Client: A tyrosine on a target helix, with tryptophans to either side, marks this site on a PadR family transcriptional regulator.

The target is: MSGCATPLDNRQERPVPFWRTPRGGQVTKSRTDLLQGTLDLLVLKTLSTGARHGWGISQRIHQMSKDVLQVNQGSLYPALHRLEQQGWIRARWGKSENNRQAKYYELTPRGRRQLDEEIENWVRLSTAVAGIVEV

The starting minibinder is: MSEEELAARTERNYQRLIKAGIKLARANGVNPNLVSSIIDFLVDGYIELSEDKIVKFLKKFGISKSVAKKFIKLFGSFYPKMKYGKQ

Computed backbone of the complex, before any changes:
């Protein structure tokens, strides 16, 4: 799994508690499955390769993590709403595989820039945390 | 109808459904800020999930079975051609 924590800049003037960094295992957070910031990063990442509807996003996360990560549907749709409110994704209607209207999400240009920044921050943070927990 | 016209109609129906969903949420003690998430799940779920699975997922939003059925019924009244995952 790749990802980055929320960076410290003017987009972070509403600080998120540090607990959004890895905390000794995702098992202790099974009822929420993923940290909010981590879920947001993974959603943005799955959209980097094209537009997807919500089911497609969750299936892609399961696939990419080889089913290690479970996407809580109760967390996914609020995350999509948050990301849309931030202007990082936008929605459009289109036909699904079943020839029915589905709500597709795609990155905006701002969302693409945010994703790149968050990946960089995640790599830095995850490397630092891994060094600590392996001691 | 063109894809653009269909998408525009779908968006108008979606916005009307959101407004009706907010009223439903308030009448049933559900946080109105959850309505877009609930409706977006229902839109997504009609292609993948049975009604029983939709009710189970809505319980994860903290929504009782009876209230979840009200949201499903509301959704169906705006999208009568949509079927919940039974095919």
């Amino acid at each position: 799994m790749s990802g980055c924590a929320t960076p410290l800049d003017n987009r972070q003037e509403r600080p998120v508690p540090f607990w959004r960094t890895p905390r000794g295992g995702q098992v202790t957070k099974s009822r929420t499955d993923l940290l909010q910031g981590t879920l947001d990063l993974l959603v943005l990442k799955t959209l980097s390769t094209g537009a997807r509807h919500g089911w497609g996003i969750s299936q892609r996360i399961h696939q990419m993590s080889k089913d290690v990560l479970q996407v809580n549907q109760g967390s996914l749709y609020p995350a999509l709403h948050r990301l849309e409110q931030q202007g990082w994704i936008r929605a459009r209607w289109g036909k699904s595989e079943n020839n029915r209207q589905a709500k597709y999400y795609e990155l905006t240009p701002r969302g693409r820039r945010q994703l790149d920044e968050e990946i960089e921050n995640w790599v830095r943070l995850s490397t630092a945390v891994a060094g600590i927990v392996e001691v | 109808m063109s894809e653009e016209e269909l998408a525009a109609r779908t968006e108008r129906n979606y916005q009307r459904l959101i407004k009706a969903g907010i009223k439903l949420a308030r009448a049933n003690g559900v946080n109105p800020n959850l309505v877009s998430s609930i409706i977006d799940f229902l839109v997504d779920g009609y292609i993948e999930l049975s009604e029983d699975k939709i009710v189970k997922f809505l319980k994860k939003f903290g929504i009782s079975k009876s209230v979840a059925k009200k949201f499903i019924k509301l959704f169906g009244s705006f999208y009568p051609k949509m079927k919940y995952g039974k095919q």

How do they meet?

Consultant: The structures and outcomes here are a model's predictions, plausible but never checked by measurement. Binder helix 2 lies across that tyrosine, Y77, and reaches target W55 and K103. Binder helix 1 rests on target strand residues W93 and Q101, while helix 3 meets target Q73 and G74.

Client: What does D to V at position 44, in helix 2, do?

Consultant: It is far inferior by the score. Binder D44 hydrogen-bonds to target H53, Y77 and the W55 backbone. Valine's side chain cannot make such bonds, which may be why the variant has no reliable placement on the target.

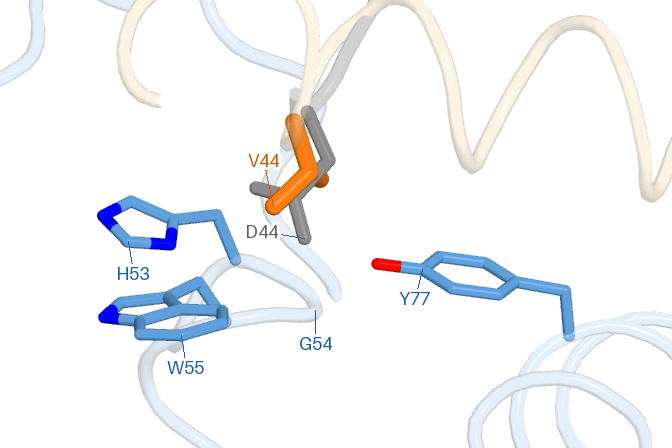
D to V at position 44, overlaid on the earlier pose near target H53, G54, W55 and Y77, with the old side chain gray, the new orange and target residues blue. Only one of the repeated predictions is pictured each time, with dashes for its possible hydrogen bonds; the text follows the consensus of the predictions, so the two can differ.

Client: And D to N at position 44?

Consultant: This too is far inferior by the score, so the start stands. Again the model cannot place the binder with confidence. Asparagine has nearly aspartate's shape, suggesting that the charged carboxylate is what suits this cluster of hydrogen-bond donors.

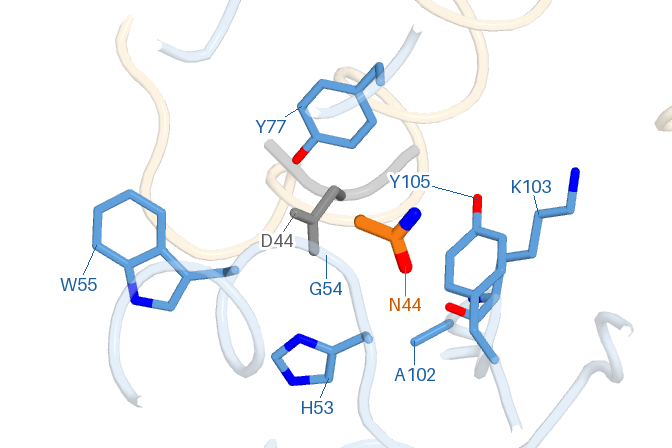
D to N at position 44, overlaid on the earlier pose near target H53, G54, W55 and Y77.

Client: What about K to E at position 60, in helix 3?

Consultant: By the score it is far superior, and becomes the best design so far. Lysine only grazes target N72, whereas glutamate settles against it. Binder F41 also gains target Q73, and binder L49 gains target W55. Reversing the charge may let this side of the binder sit closer.

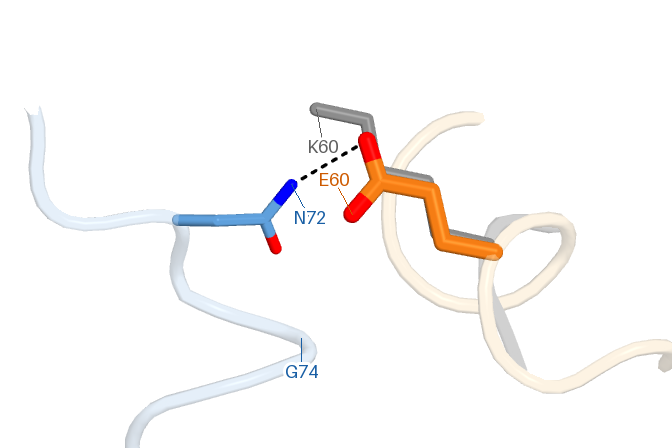
K to E at position 60 near target N72 and G74, with the old binder overlaid on the new pose.

Client: Suppose we combine N to S at position 33, E to K at 60, M to V at 82 and K to T at 83?

Consultant: That trial is far inferior by the score. Restoring lysine loosens the contact with target N72, while the other new side chains have no lasting target contact. Position 60 is the likely cause, given its effect alone, though the others may contribute.

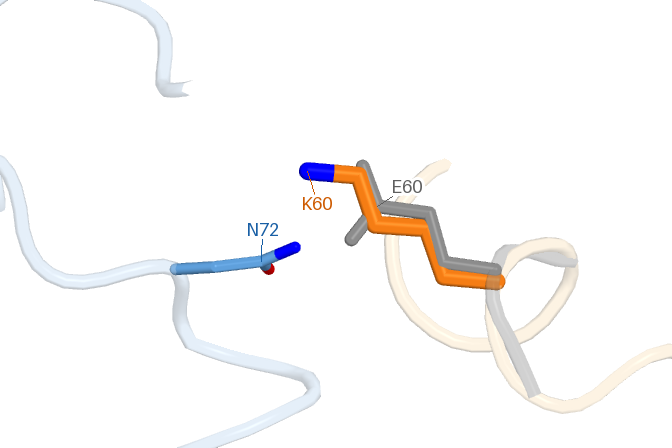
E to K at position 60 near target N72, with the old binder overlaid on the new pose.

Client: How does F to H at position 57, in helix 3, fare?

Consultant: It is superior by the score and is carried forward with E60. Histidine keeps phenylalanine's contact with target Q73 and adds target W55, which binder F41 now reaches too. A smaller, polar ring may fit better between an amide and an indole.

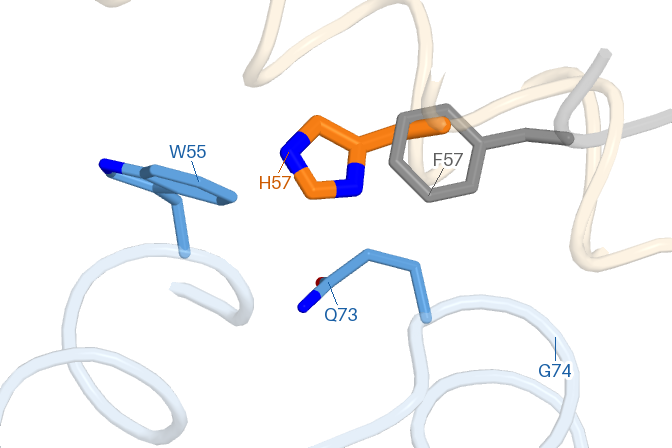
F to H at position 57, with target W55, Q73 and G74.

Client: What of F to R at position 41, K to D at 59, E to A at 60 and G to P at 62?

Consultant: Together they are far inferior by the score. The binder shifts: position 41 loses target W55, position 60 loses target N72 and a hydrogen bond to the Q73 backbone, and binder L49 and H57 leave target W55. Positions 59 and 62 stay off the interface, although proline could distort the loop. No single substitution can be blamed.

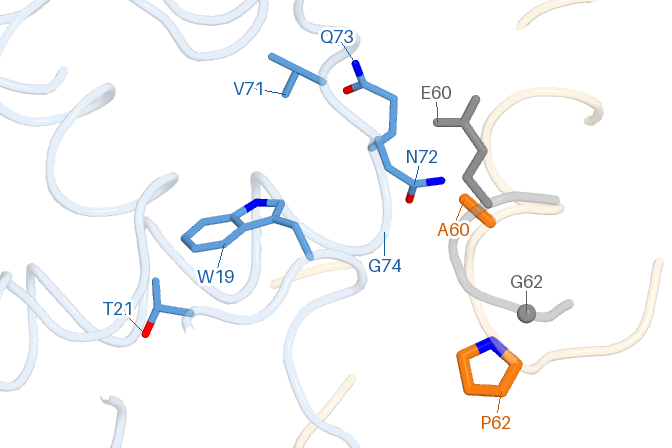
E to A at position 60 and G to P at 62, with target residues including N72, Q73 and G74.

Client: And L to V at position 6, in helix 1?

Consultant: The score is about level, so leucine stays. Either side chain rests on target Q101, a contact that apparently does not need leucine's extra length.

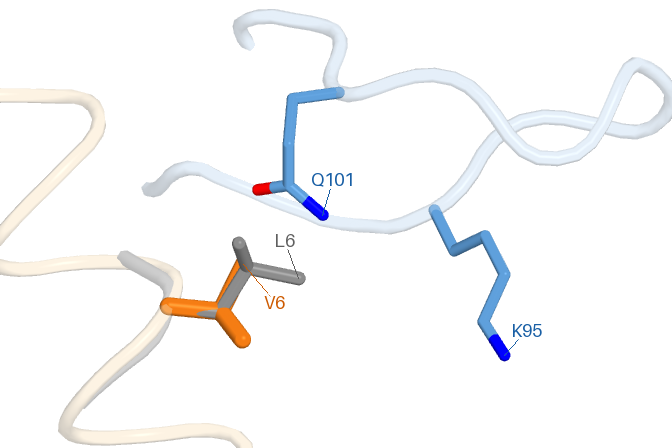
L to V at position 6, with target K95 and Q101.

Client: How about N to H at position 31, D to N at 44, E to I at 60 and F to I at 61?

Consultant: The set is far inferior by the score. The binder moves, and its N44 bonds to the target K103 backbone in place of Y77 and the G54 and W55 backbone. Binder I60 loses the bond to target Q73, and binder I61 merely brushes target G74, where phenylalanine covers Q73, G74 and Y77. Position 31 stays clear of the target. Any of these losses could matter.

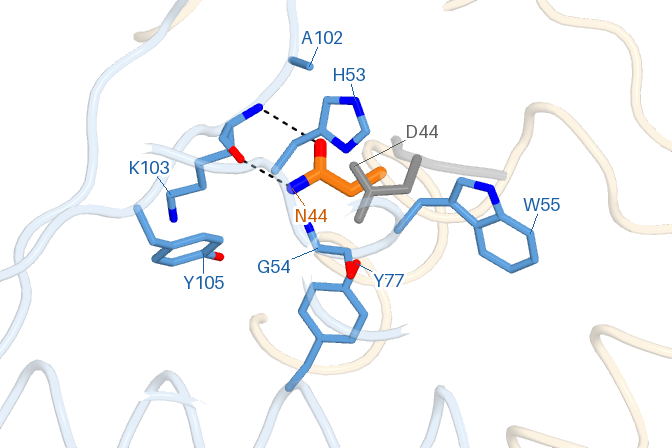
D to N at position 44, with target residues including G54, W55, Y77 and K103.

Client: What comes of G to V at position 45, I to D at 47, M to I at 82 and K to A at 83?

Consultant: This combination is superior by the score, and all four enter the best design so far. In helix 2, valine gives position 45 a side chain to lay against target W55. In the following loop, aspartate keeps isoleucine's contact with target R100 and adds a salt bridge. In helix 4, binder I82 skims target Q101, while binder A83 newly meets target R100 and bonds backbone to backbone with Q101. Both packing and charge pairing plausibly help, but their shares cannot be separated.

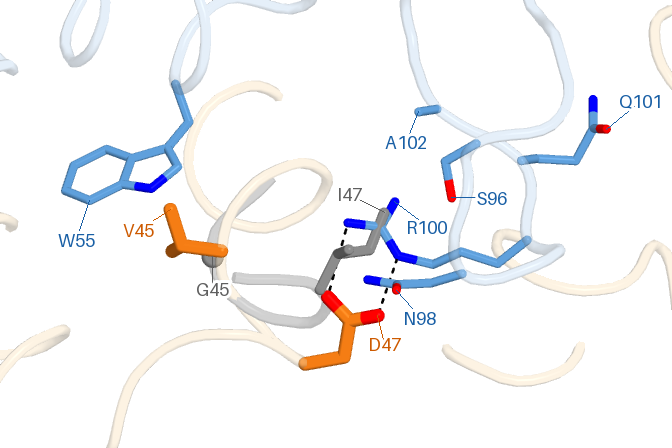
I to D at position 47 and G to V at 45, with target residues including W55, N98 and R100.

Client: Take L to K at position 6, D to L at 40, F to P at 41 and L to M at 49. What happens?

Consultant: The result is far inferior by the score. Binder L40 touches target K103 but cannot keep aspartate's salt bridge. Binder P41 loses target W55 and Q73, and proline may also disturb helix 2. Binder K6 nearly lets go of target Q101, while binder M49 retains target W55. The helix 2 changes look most suspect, but neither is isolated.

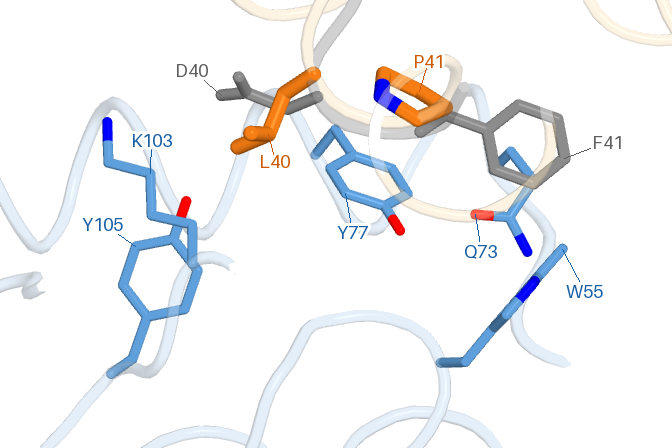
D to L at position 40 and F to P at 41, with target W55, Q73, Y77, K103 and Y105.

Client: What about A to E at position 7, in helix 1?

Consultant: It scores about the same, and alanine stays. Alanine hardly reaches target W93 and Q101, while glutamate lies against W93, so an added contact need not bring a gain.

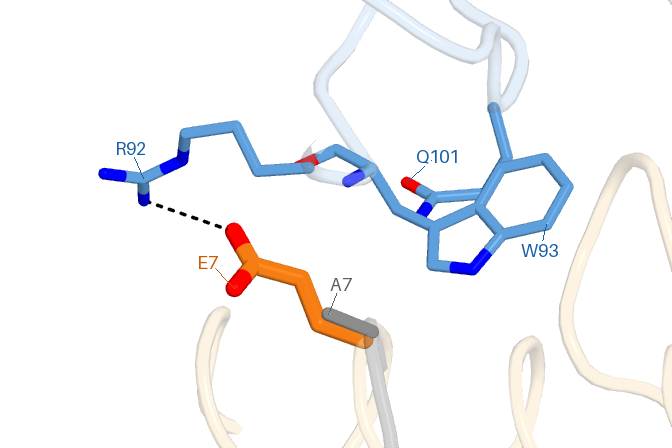
A to E at position 7, with target R92, W93 and Q101.

Client: And D to E at position 40, in helix 2?

Consultant: The score is essentially unchanged, so aspartate remains. The longer acid keeps the salt bridge to target K103 and adds a hydrogen bond to target Y105, but binder Y14 loses its bond to target K103. These effects may cancel.

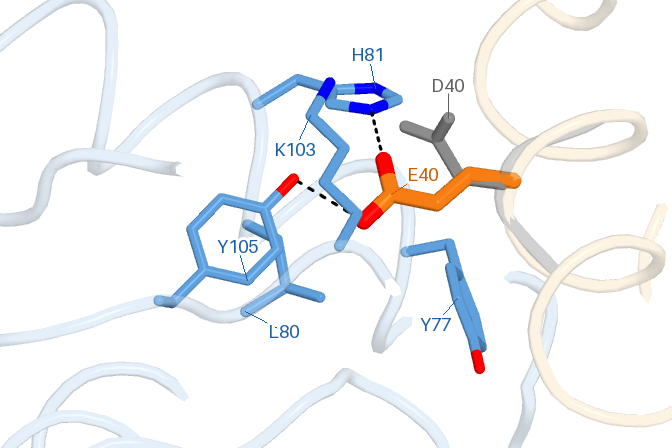
D to E at position 40, with target residues including Y77, K103 and Y105.

Client: How does P to D at position 80, in helix 4, compare?

Consultant: It is roughly equal by the score and is not kept. Neither residue holds a contact with the target, which probably explains the indifference.

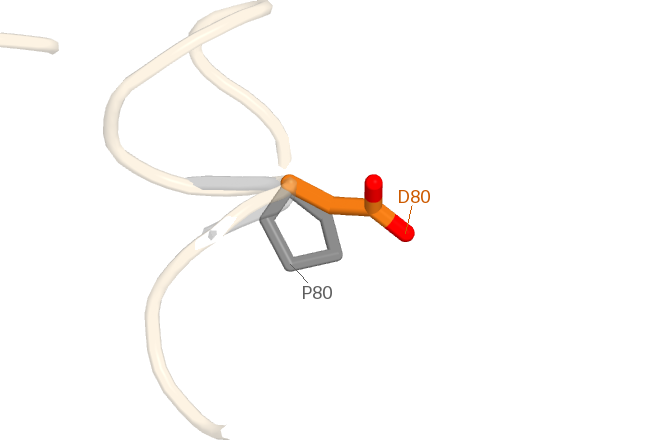
P to D at position 80, with no target residue near enough to draw.

Client: What does V to Y at position 45 do?

Consultant: The score hardly moves, and valine stays. Tyrosine extends the contact from target W55 to Q73 and Y77. However, binder F41 loses target W55 and binder V43 loses its backbone bond to target R100, so the larger ring seems to trade some contacts for others.

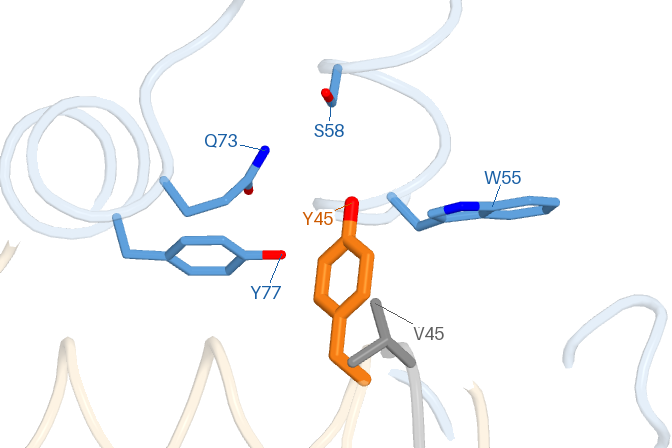
V to Y at position 45, with target W55, S58, Q73 and Y77.

Client: And F to I at position 41, V to Q at 43, V to F at 45 and E to H at 60?

Consultant: That trial is inferior by the score. Binder I41 loses target W55, and binder H60 keeps target N72 but loses the bond to the Q73 backbone. Binder Q43 adds a bond to the target Q101 backbone, and binder F45 adds target Q73. The gains apparently fail to cover the losses, though individual effects are unresolved.

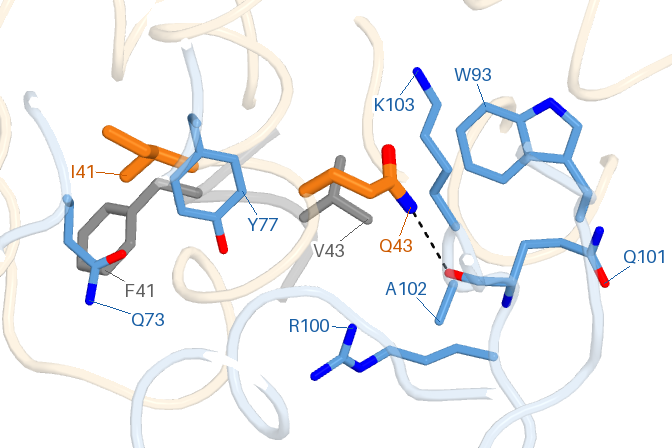
V to Q at position 43 and F to I at 41, with target residues including Q73, Y77, W93 and Q101.

Client: What about D to I at position 44?

Consultant: By the score, it is inferior. Isoleucine still leans on target H53 and W55, but the hydrogen bonds to target G54, W55, Y77 and R100 disappear. Hydrophobic bulk seems a poor replacement for that polar network.

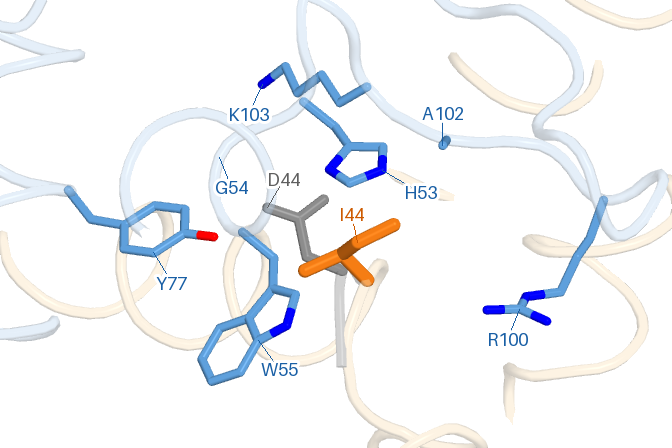
D to I at position 44, with target residues including H53, G54, W55 and Y77.

Client: How do E to K at position 11, D to N at 44, E to L at 60 and F to L at 61 fare together?

Consultant: They are far inferior by the score. Binder K11 touches target W93 without glutamate's hydrogen bond, and binder N44 keeps only the bond to target Y77. Binder L60 loses the bond to the target Q73 backbone, while binder L61 exchanges target Q73 and Y77 for P78. Asparagine at 44 is costly alone in the starting design, so it probably contributes here.

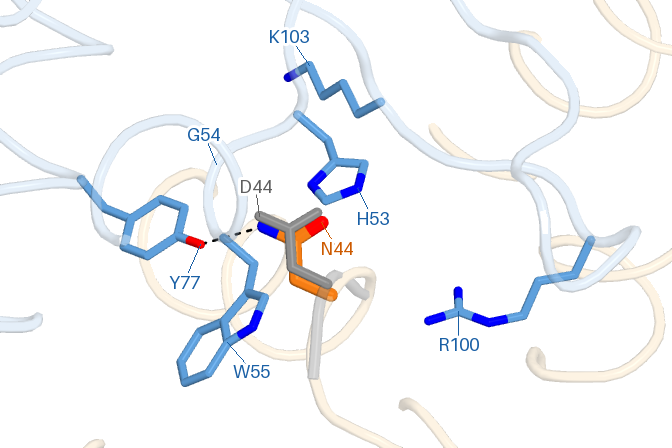
D to N at position 44, with target residues including H53, W55, Y77 and R100.

Client: And P to G at position 80?

Consultant: It is on a par by the score, so proline stays. Neither engages the target, and glycine's flexibility has no evident cost.

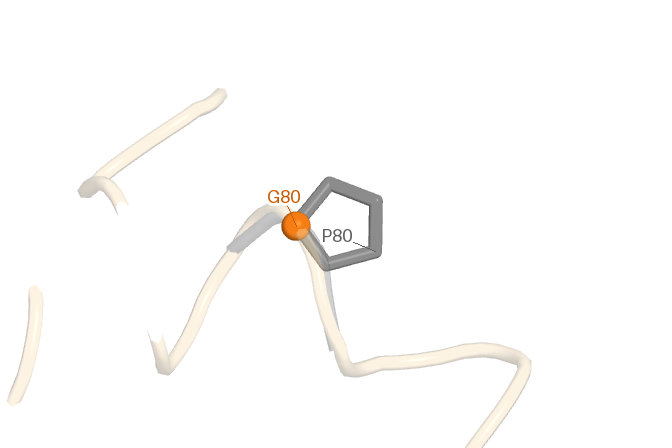
P to G at position 80, with no target residue near enough to draw.

Client: What does T to V at position 10, in helix 1, do?

Consultant: The score is much the same, and threonine stays. Similarly shaped valine still sits against target W93 and Q101 but lacks the hydrogen bond to Q101, suggesting that this bond adds little.

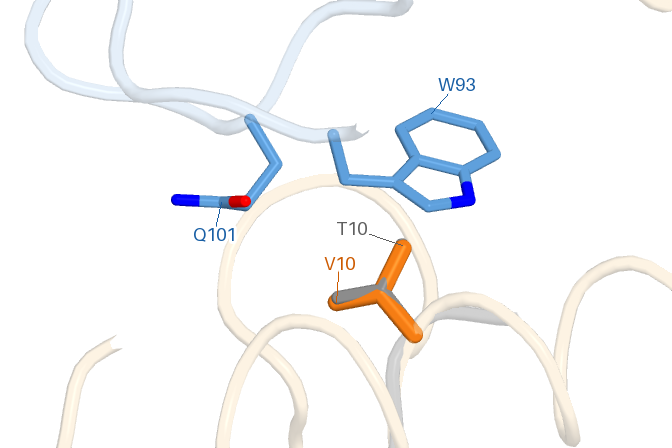
T to V at position 10, with target W93 and Q101.

Client: Which design is best overall?

Consultant: The one with G to V at position 45, I to D at 47, F to H at 57, K to E at 60, M to I at 82 and K to A at 83. It is far superior to the start by the score, and its interface is confidently predicted.

Its sequence is: MSEEELAARTERNYQRLIKAGIKLARANGVNPNLVSSIIDFLVDVYDELSEDKIVKHLKEFGISKSVAKKFIKLFGSFYPKIAYGKQ

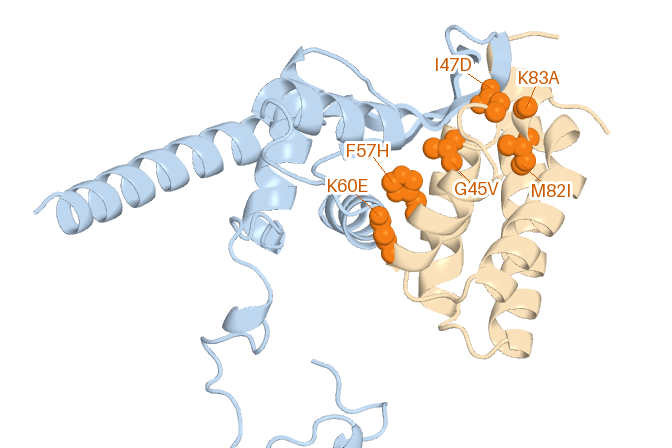
The whole final complex, with the target pale blue, the binder pale orange and side chains that differ from the start as orange spheres.

Client: So what does this target want from a binder?

Consultant: The predictions favor well-placed acids around an aromatic patch. Single substitutions give the clearest support to aspartate at 44, bonding to target Y77 and the G54 and W55 backbone; glutamate at 60, beside target N72 and Q73; and histidine at 57, against target W55 and Q73.

With less certainty, since the evidence comes largely from combined substitutions, they favor either acid at 40 for target K103, aspartate at 47 for target R100, valine or tyrosine at 45 for target W55, phenylalanines at 41 and 61 around target Q73 and Y77, and alanine at 83 beside target R100. Helix 1 covers target W93 and Q101 and tolerates the changes tried at 6, 7 and 10, as does position 80 away from the interface.

The predictions argue against a neutral residue at 44, even asparagine, and against lysine at 60. More tentatively, they disfavor removing the charge at 40 or the rings at 41 and 61.